Engineer: The target is the transcriptional activator protein CopR from Mesorhizobium: MSNGAVLVVEDETMILLDLESALEEAGFEVVSAGNAADAMALFDADPAKFKALLSDIRLGPGPSGWEIARHVRQANITIPIVYISGDSAGQWGVEGVPNSIMITKPFFLPQVITAISTLLNQQTLLEPPTG

The starting minibinder is: SYKKYLIKILKKYAKELKKIIDNASPKEKKSKEYKRAKRYLRAVNRYFKKHPKEEDLDIDELEELKDVLDKFFESQ

Predicted starting complex, target first:
Amino acid sequence: MSNGAVLVVEDETMILLDLESALEEAGFEVVSAGNAADAMALFDADPAKFKALLSDIRLGPGPSGWEIARHVRQANITIPIVYISGDSAGQWGVEGVPNSIMITKPFFLPQVITAISTLLNQQTLLEPPTG
Amino acid sequence: SYKKYLIKILKKYAKELKKIIDNASPKEKKSKEYKRAKRYLRAVNRYFKKHPKEEDLDIDELEELKDVLDKFFESQ
């Protein structure tokens, strides 16, 4: 649970601050980016650092949260992925990576914490102990 | 102007946050206040980096940032 950081990708300053605040108050280490290019660069520099991705889907110019998630899953096939979307349309079924969660705006910050914790717990139950 | 006033206040807050961070003892670095100070300084710096021209700064966003920082410093 304490191993690794949550990569948070959100282009709106106040939403990103709220997400950082909630995650850090819940005890997570957070690394954040305001766009997809920065997020991918941060991830690629040290993929093992990250234990989850939390990304808004629409991030302005450049790649979307869909592309970030697929990129991250190439390095870590089971990494928890939570999308945040302003559109509840069925794009998640086509674009979303397997075993991910989508949270629609408007959302409550506890939803984010629960989604990440749920996926982390599922990942842990499926992995054999190293010891 | 009002926009320039908001910018001035946020930059003043950023300086105060940096003082808190730079002057923190090892014990204080574990506190909620220290973690919030770092978080808020990141937010202010990120916002001004994203919007380097004054004309691109949004008064409503500046006010939202100021409101968060007002509450932080009032809780001192």

Analyst: Every structure and outcome here is a model's prediction, plausible but not checked by measurement.

Engineer: What does the first trial, E61D+V68K in the binder's helix 4, do?

Analyst: It ranks better and becomes the running best. Val68 only grazes the target's Met14 and Leu17, whereas Lys68 lies against both and forms a salt bridge with the target's Asp18. Lysine probably suits this spot because it carries a charge on a long hydrocarbon stem. Asp61 also begins to brush Met14, so the credit may be shared.

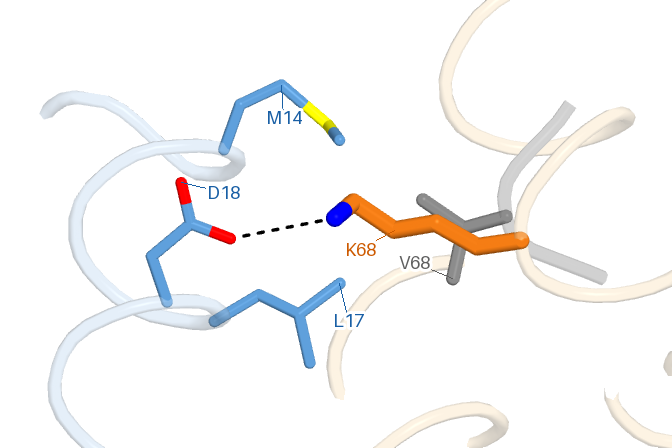
V68K beside the target's Met14, Leu17 and Asp18, with the old side chain gray, the new one orange and target residues blue. In every panel, a dashed line is a polar contact in that particular model; the discussion ignores those that don't recur across predictions.

Engineer: Building on that, what about A43E+R46G+Y47L+K68R?

Analyst: It ranks far worse, and the model cannot place the binder reliably. In helix 3, Arg46 had touched the target's Leu16, paired with its Glu20 and hydrogen-bonded to its Ser32. Glycine offers none of that and tends to weaken helices, while Glu43 would put a charge against the target's Leu17. Either could contribute.

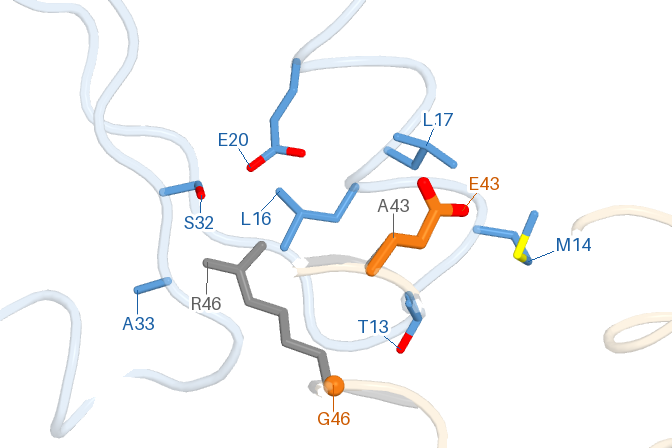
R46G and A43E overlaid on the earlier pose, near the target's Leu16, Leu17, Glu20 and Ser32.

Engineer: And R46K+E64K?

Analyst: Predicted affinity is lower. Lys64 turns a like-charge encounter with the target's Asp18 into a salt bridge, but Lys46 loses arginine's links to the target's Glu20 and Ser32. The binder's Arg39 also lets go of the target's Ser21 and Glu25. Positive charge alone seems insufficient at position 46.

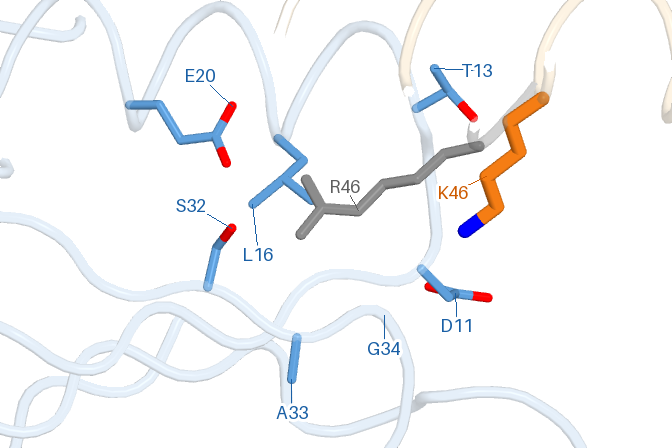
R46K with the target's Asp11, Thr13, Glu20 and Ser32.

Engineer: How does P26K+E33K+L69I fare, in helices 2, 3 and 4?

Analyst: It brings a predicted gain and is the new running best. None of these positions steadily touches the target before or after, so contacts don't explain it. Extra positive charge may suit the acidic target surface.

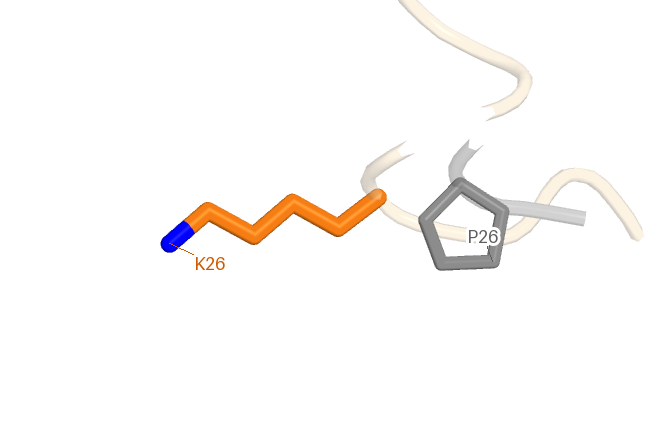
P26K, with no target residue close enough to draw.

Engineer: From there, R39N+A43K+L65V?

Analyst: That is predicted to be very damaging, with no dependable binding pose. The binder's Arg39 had stretched along the target's Leu17, Glu20 and Ser21 to pair with Glu24. Asparagine lacks that reach and charge. Lys43 may also crowd Leu17, and Val65 shortens a side chain that met the target's Met14.

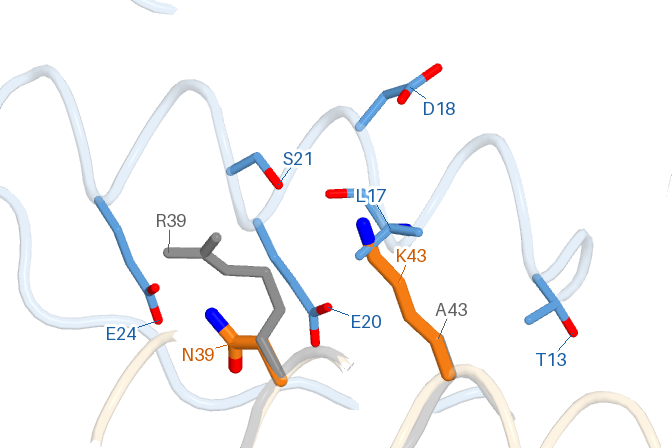
R39N and A43K overlaid on the earlier pose, near the target's Leu17, Glu20, Ser21 and Glu24.

Engineer: What happens with K35D+Y47F+E64S+K68R?

Analyst: A large predicted loss. Arg68 keeps the salt bridge to the target's Asp18, and Phe47 still meets its Thr13. However, Ser64 nearly leaves the target's Met14, and Asp35 loses lysine's faint contact with the target's Glu24. The added acid may be unwelcome there, though these modest shifts don't fully explain the drop.

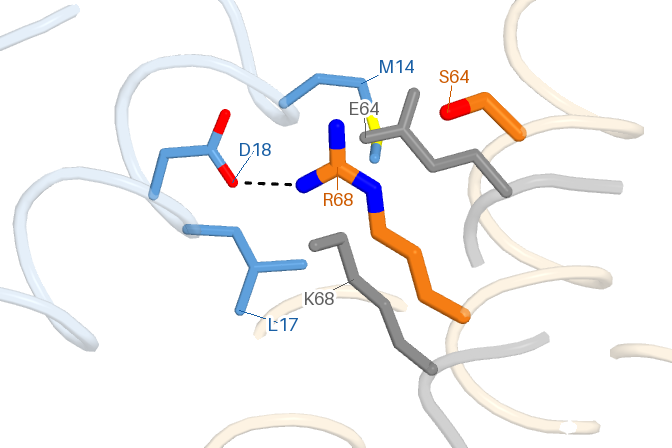
K68R and E64S beside the target's Met14, Leu17 and Asp18.

Engineer: Suppose Y47F comes with just one other mutation, as Y47F+D61N?

Analyst: The pair ranks worse. Phe47 stays against the target's Thr13 and Asn61 against its Met14, so contacts offer little explanation. The tyrosine hydroxyl or the aspartate charge may matter, but this trial cannot separate them.

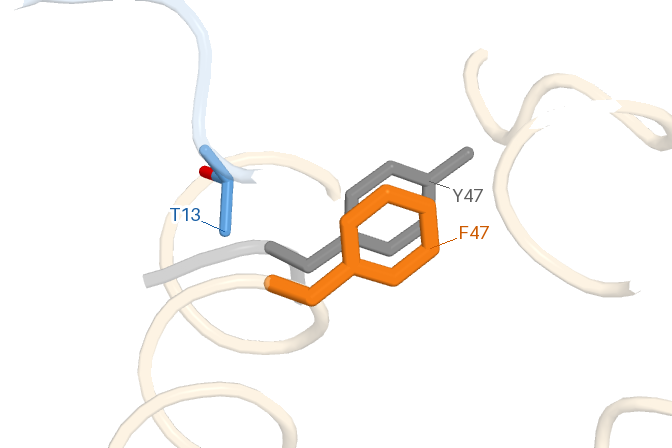
Y47F next to the target's Thr13.

Engineer: What about A43M+D61L+L65G+K68E?

Analyst: It ranks far worse, and the binder's position becomes uncertain. Glu68 would face the target's Asp18 with a like charge where lysine had a salt bridge. Gly65 removes the leucine covering the target's Met14. Both are plausible causes among the four mutations.

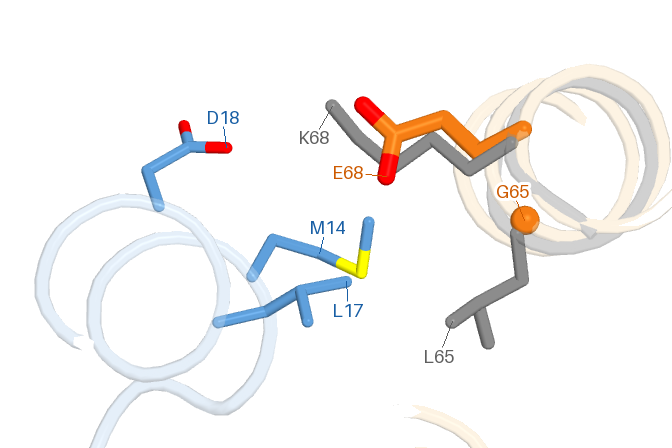
K68E and L65G overlaid on the earlier pose, near the target's Met14, Leu17 and Asp18.

Engineer: And R39W+R42E+R46L+Y47M, all in helix 3?

Analyst: The predicted loss is severe, and no trustworthy pose emerges. These binder arginines had formed salt bridges with the target's Glu20 and Glu24. Hydrophobic replacements cannot pair with those acids, and Glu42 would probably repel them.

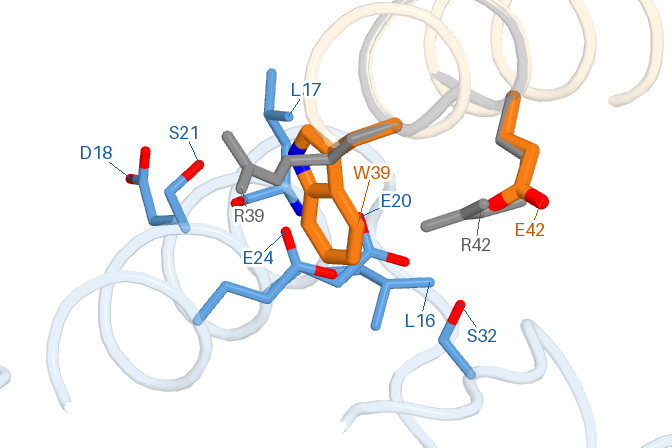
R39W and R42E overlaid on the earlier pose, near the target's Leu17, Glu20 and Glu24.

Engineer: How does R39K+K50H do?

Analyst: Predicted affinity is much lower. Lys39 keeps the salt bridge to the target's Glu24 but lies less extensively along that helix. His50 loses both the salt bridge and the backbone hydrogen bond that Lys50 made with the target's loop residue Asp11. Being shorter and mostly uncharged, histidine seems a poor substitute, though either mutation could be responsible.

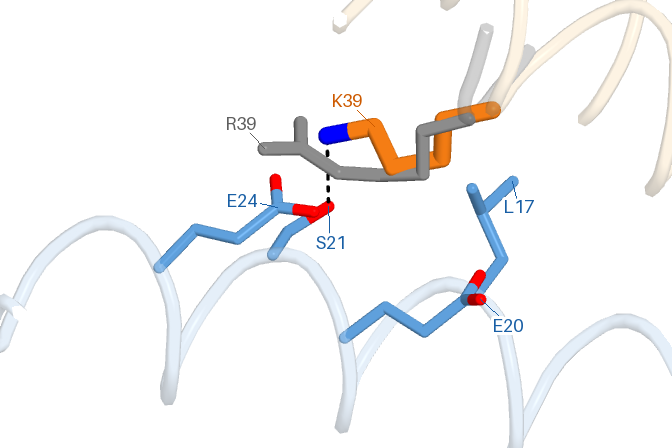
R39K with the target's Leu17, Glu20, Ser21 and Glu24.

Engineer: What of I9T+E54I+L57S+E74A, spread over helix 1, a loop and helix 4?

Analyst: The set is predicted to be advantageous and becomes the running best. These positions have no lasting target contact in either form, so the reason is unclear. Removing two glutamates makes the binder more positive, which might help.

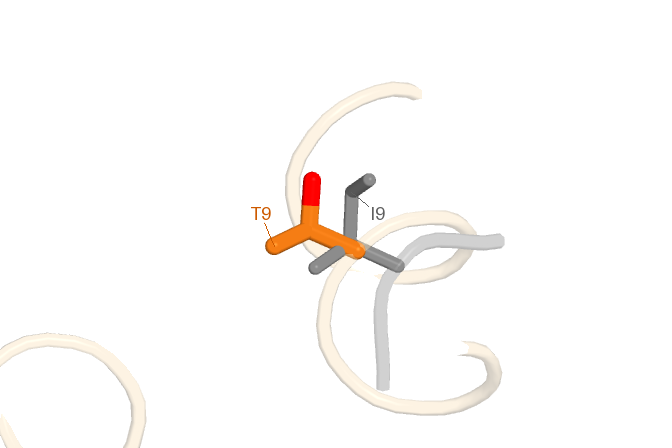
I9T, with no target residue within drawing range.

Engineer: On that design, Y40F+R46A?

Analyst: It ranks worse. Phe40 preserves tyrosine's contact with the target's Leu17, but Ala46 cannot reach the target's Leu16, Glu20 or Ser32. The binder's Arg39 and Arg42 lose contacts too, although its Arg36 picks up the target's Glu24. Losing Arg46 is the likelier cause.

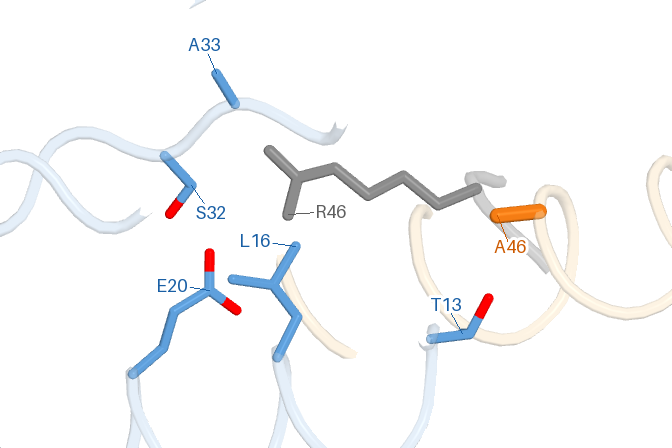
R46A with the target's Thr13, Leu16, Glu20 and Ser32.

Engineer: And K35R+R42K+K68Q?

Analyst: This gives a predicted loss. Arg35 finds no steady partner, Lys42 drops arginine's salt bridges to the target's Glu20 and Glu24, and neutral Gln68 gives up the one to its Asp18. Weaker charge pairing in both binder helices probably accounts for it.

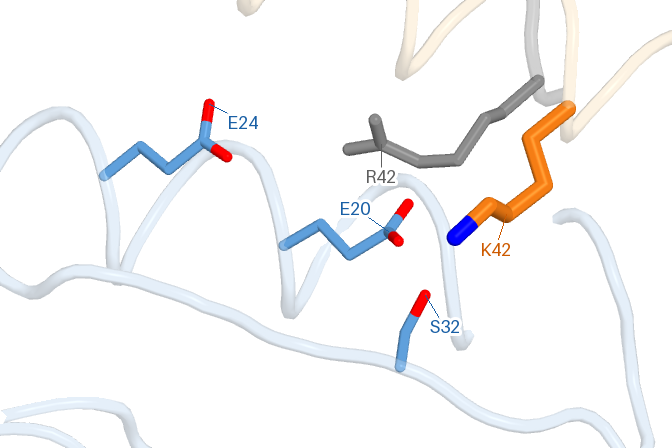
R42K with the target's Glu20, Glu24 and Ser32.

Engineer: What does R36A+K50Q+D61L+L65R do?

Analyst: It is predicted to be highly damaging, leaving the pose unresolved. The binder's Asp61 and Leu65 had both rested against the target's Met14, and Arg65 would bring a charge to that greasy side chain. Gln50 removes a positive charge near the target's Asp11, and Ala36 another near its Glu25. No single cause stands out.

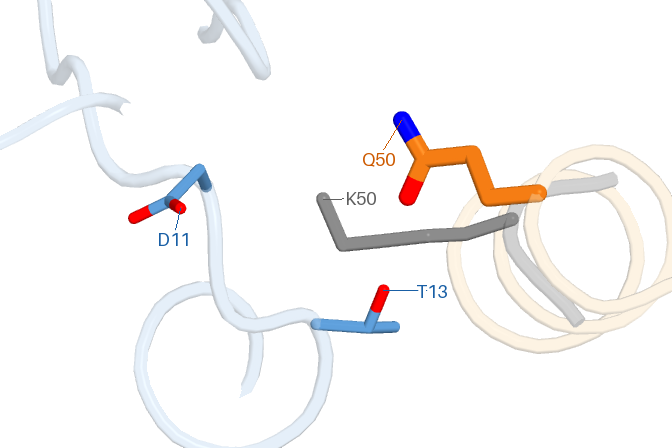
K50Q overlaid on the earlier pose, near the target's Asp11 and Thr13.

Engineer: How about R46S+K50L+K68V?

Analyst: Predicted affinity falls sharply. Ser46 hydrogen-bonds to the target's Thr13 but abandons its Glu20 and Ser32. Leu50 loses the hydrogen bond to the target's Asp11 backbone, and Val68 reaches neither its Leu17 nor its Asp18. The binder's Arg36 and Arg39 gain salt bridges, apparently too little to compensate.

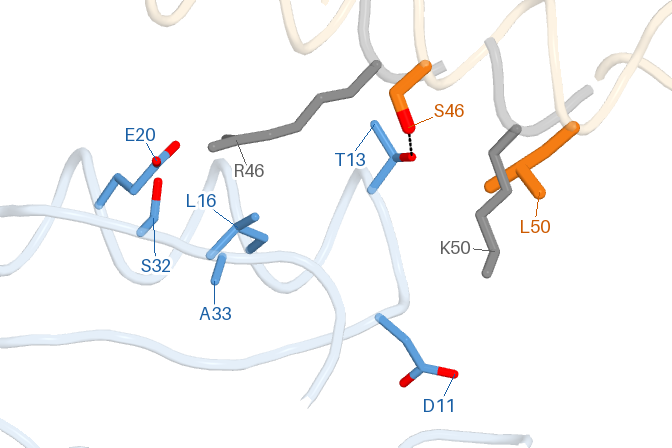
R46S and K50L with the target's Asp11, Thr13, Glu20 and Ser32.

Engineer: And A43W+Y47W+E64R+L65I?

Analyst: That ranks far worse. Trp43 hydrogen-bonds to the target's Glu20 and Arg64 pairs with its Asp18, yet the binder's Arg39 and Tyr40 both come off the target's Leu17. Trp47 also loses the target's Met14. The bulky rings may push helix 3 out of its close fit.

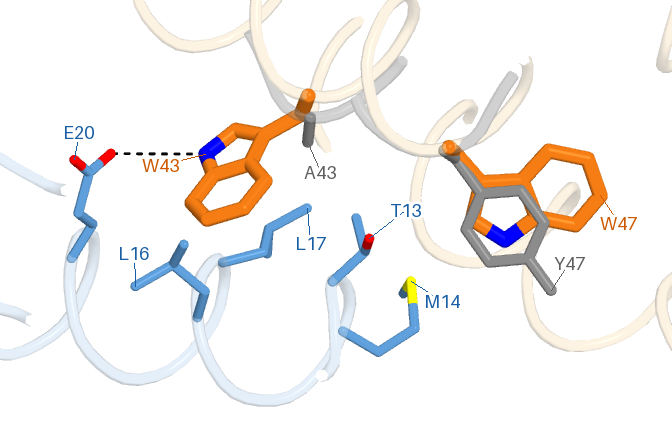
A43W and Y47W with the target's Thr13, Met14, Leu17 and Glu20.

Engineer: What about K35T+R39T+Y40D?

Analyst: A heavy predicted loss, with no credible placement of the binder. Thr39 cannot replace arginine's salt bridges to the target's Glu24 and Glu25, and Asp40 substitutes an acid for the ring against its Leu17. Both packing and charge matching probably suffer.

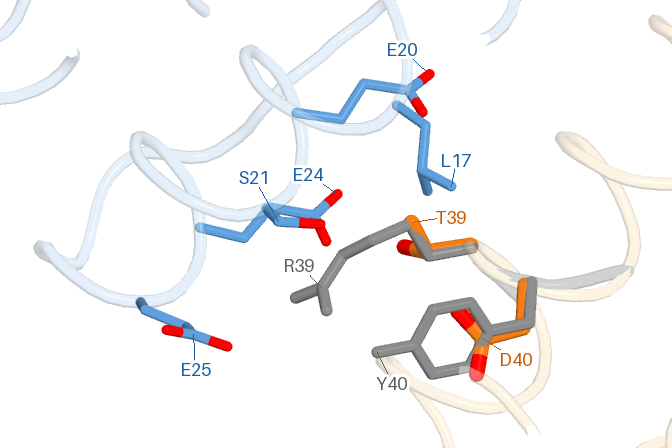
R39T and Y40D overlaid on the earlier pose, near the target's Leu17, Glu24 and Glu25.

Engineer: And K27S+R42K+D56N+L65F?

Analyst: It ranks far worse. Phe65 extends leucine's contact from the target's Met14 to its Thr13 and Leu17, while Lys42 holds the target's Glu20 but loses Glu24. Positions 27 and 56 stay clear of the target. The lost salt bridge or crowding by the ring may contribute, but neither is isolated.

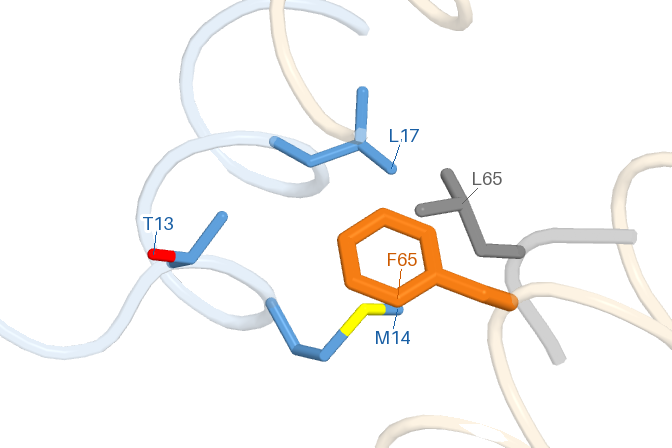
L65F with the target's Thr13, Met14 and Leu17.

Engineer: Which design is best overall?

Analyst: The one combining E61D+V68K, P26K+E33K+L69I and I9T+E54I+L57S+E74A. It ranks far better than the start, and its interface is predicted with confidence: SYKKYLIKTLKKYAKELKKIIDNASKKEKKSKKYKRAKRYLRAVNRYFKKHPKIEDSDIDDLEELKDKIDKFFASQ

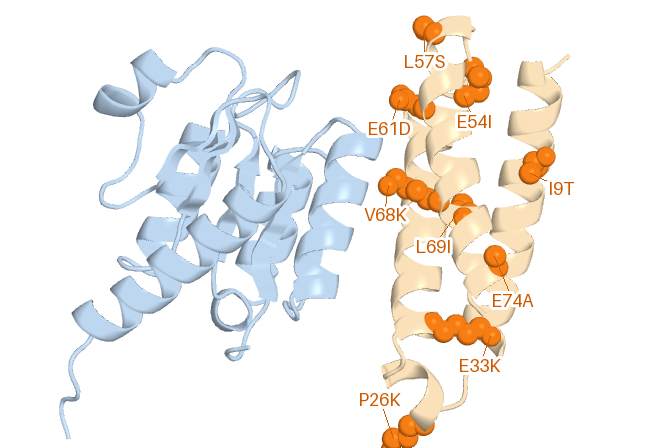
The final complex, with the target pale blue, the binder pale orange and side chains that differ from the start as orange spheres.

Engineer: So what does this target want from a binder?

Analyst: The predictions favor close packing around its Met14 and Leu17, bordered by long, positive side chains. On binder helix 3, that means Arg39 and Arg42 for the target's Glu20, Glu24 and Glu25, Arg46 for its Glu20 and Ser32, and Lys50 for its Asp11. The binder's Tyr40 and small Ala43 cover Leu17, while Tyr47 meets the target's Thr13 and Met14. On helix 4, Asp61, Glu64 and Leu65 surround Met14, and Lys68 spans Leu17 and the target's Asp18.

Since the mutations come in groups, individual preferences are inferences. The predictions argue against replacing those arginines, even with lysine, adding acids opposite the target's acids, or putting bulky rings at binder positions 43 and 65. They also disfavor gaining a new contact at the cost of established ones.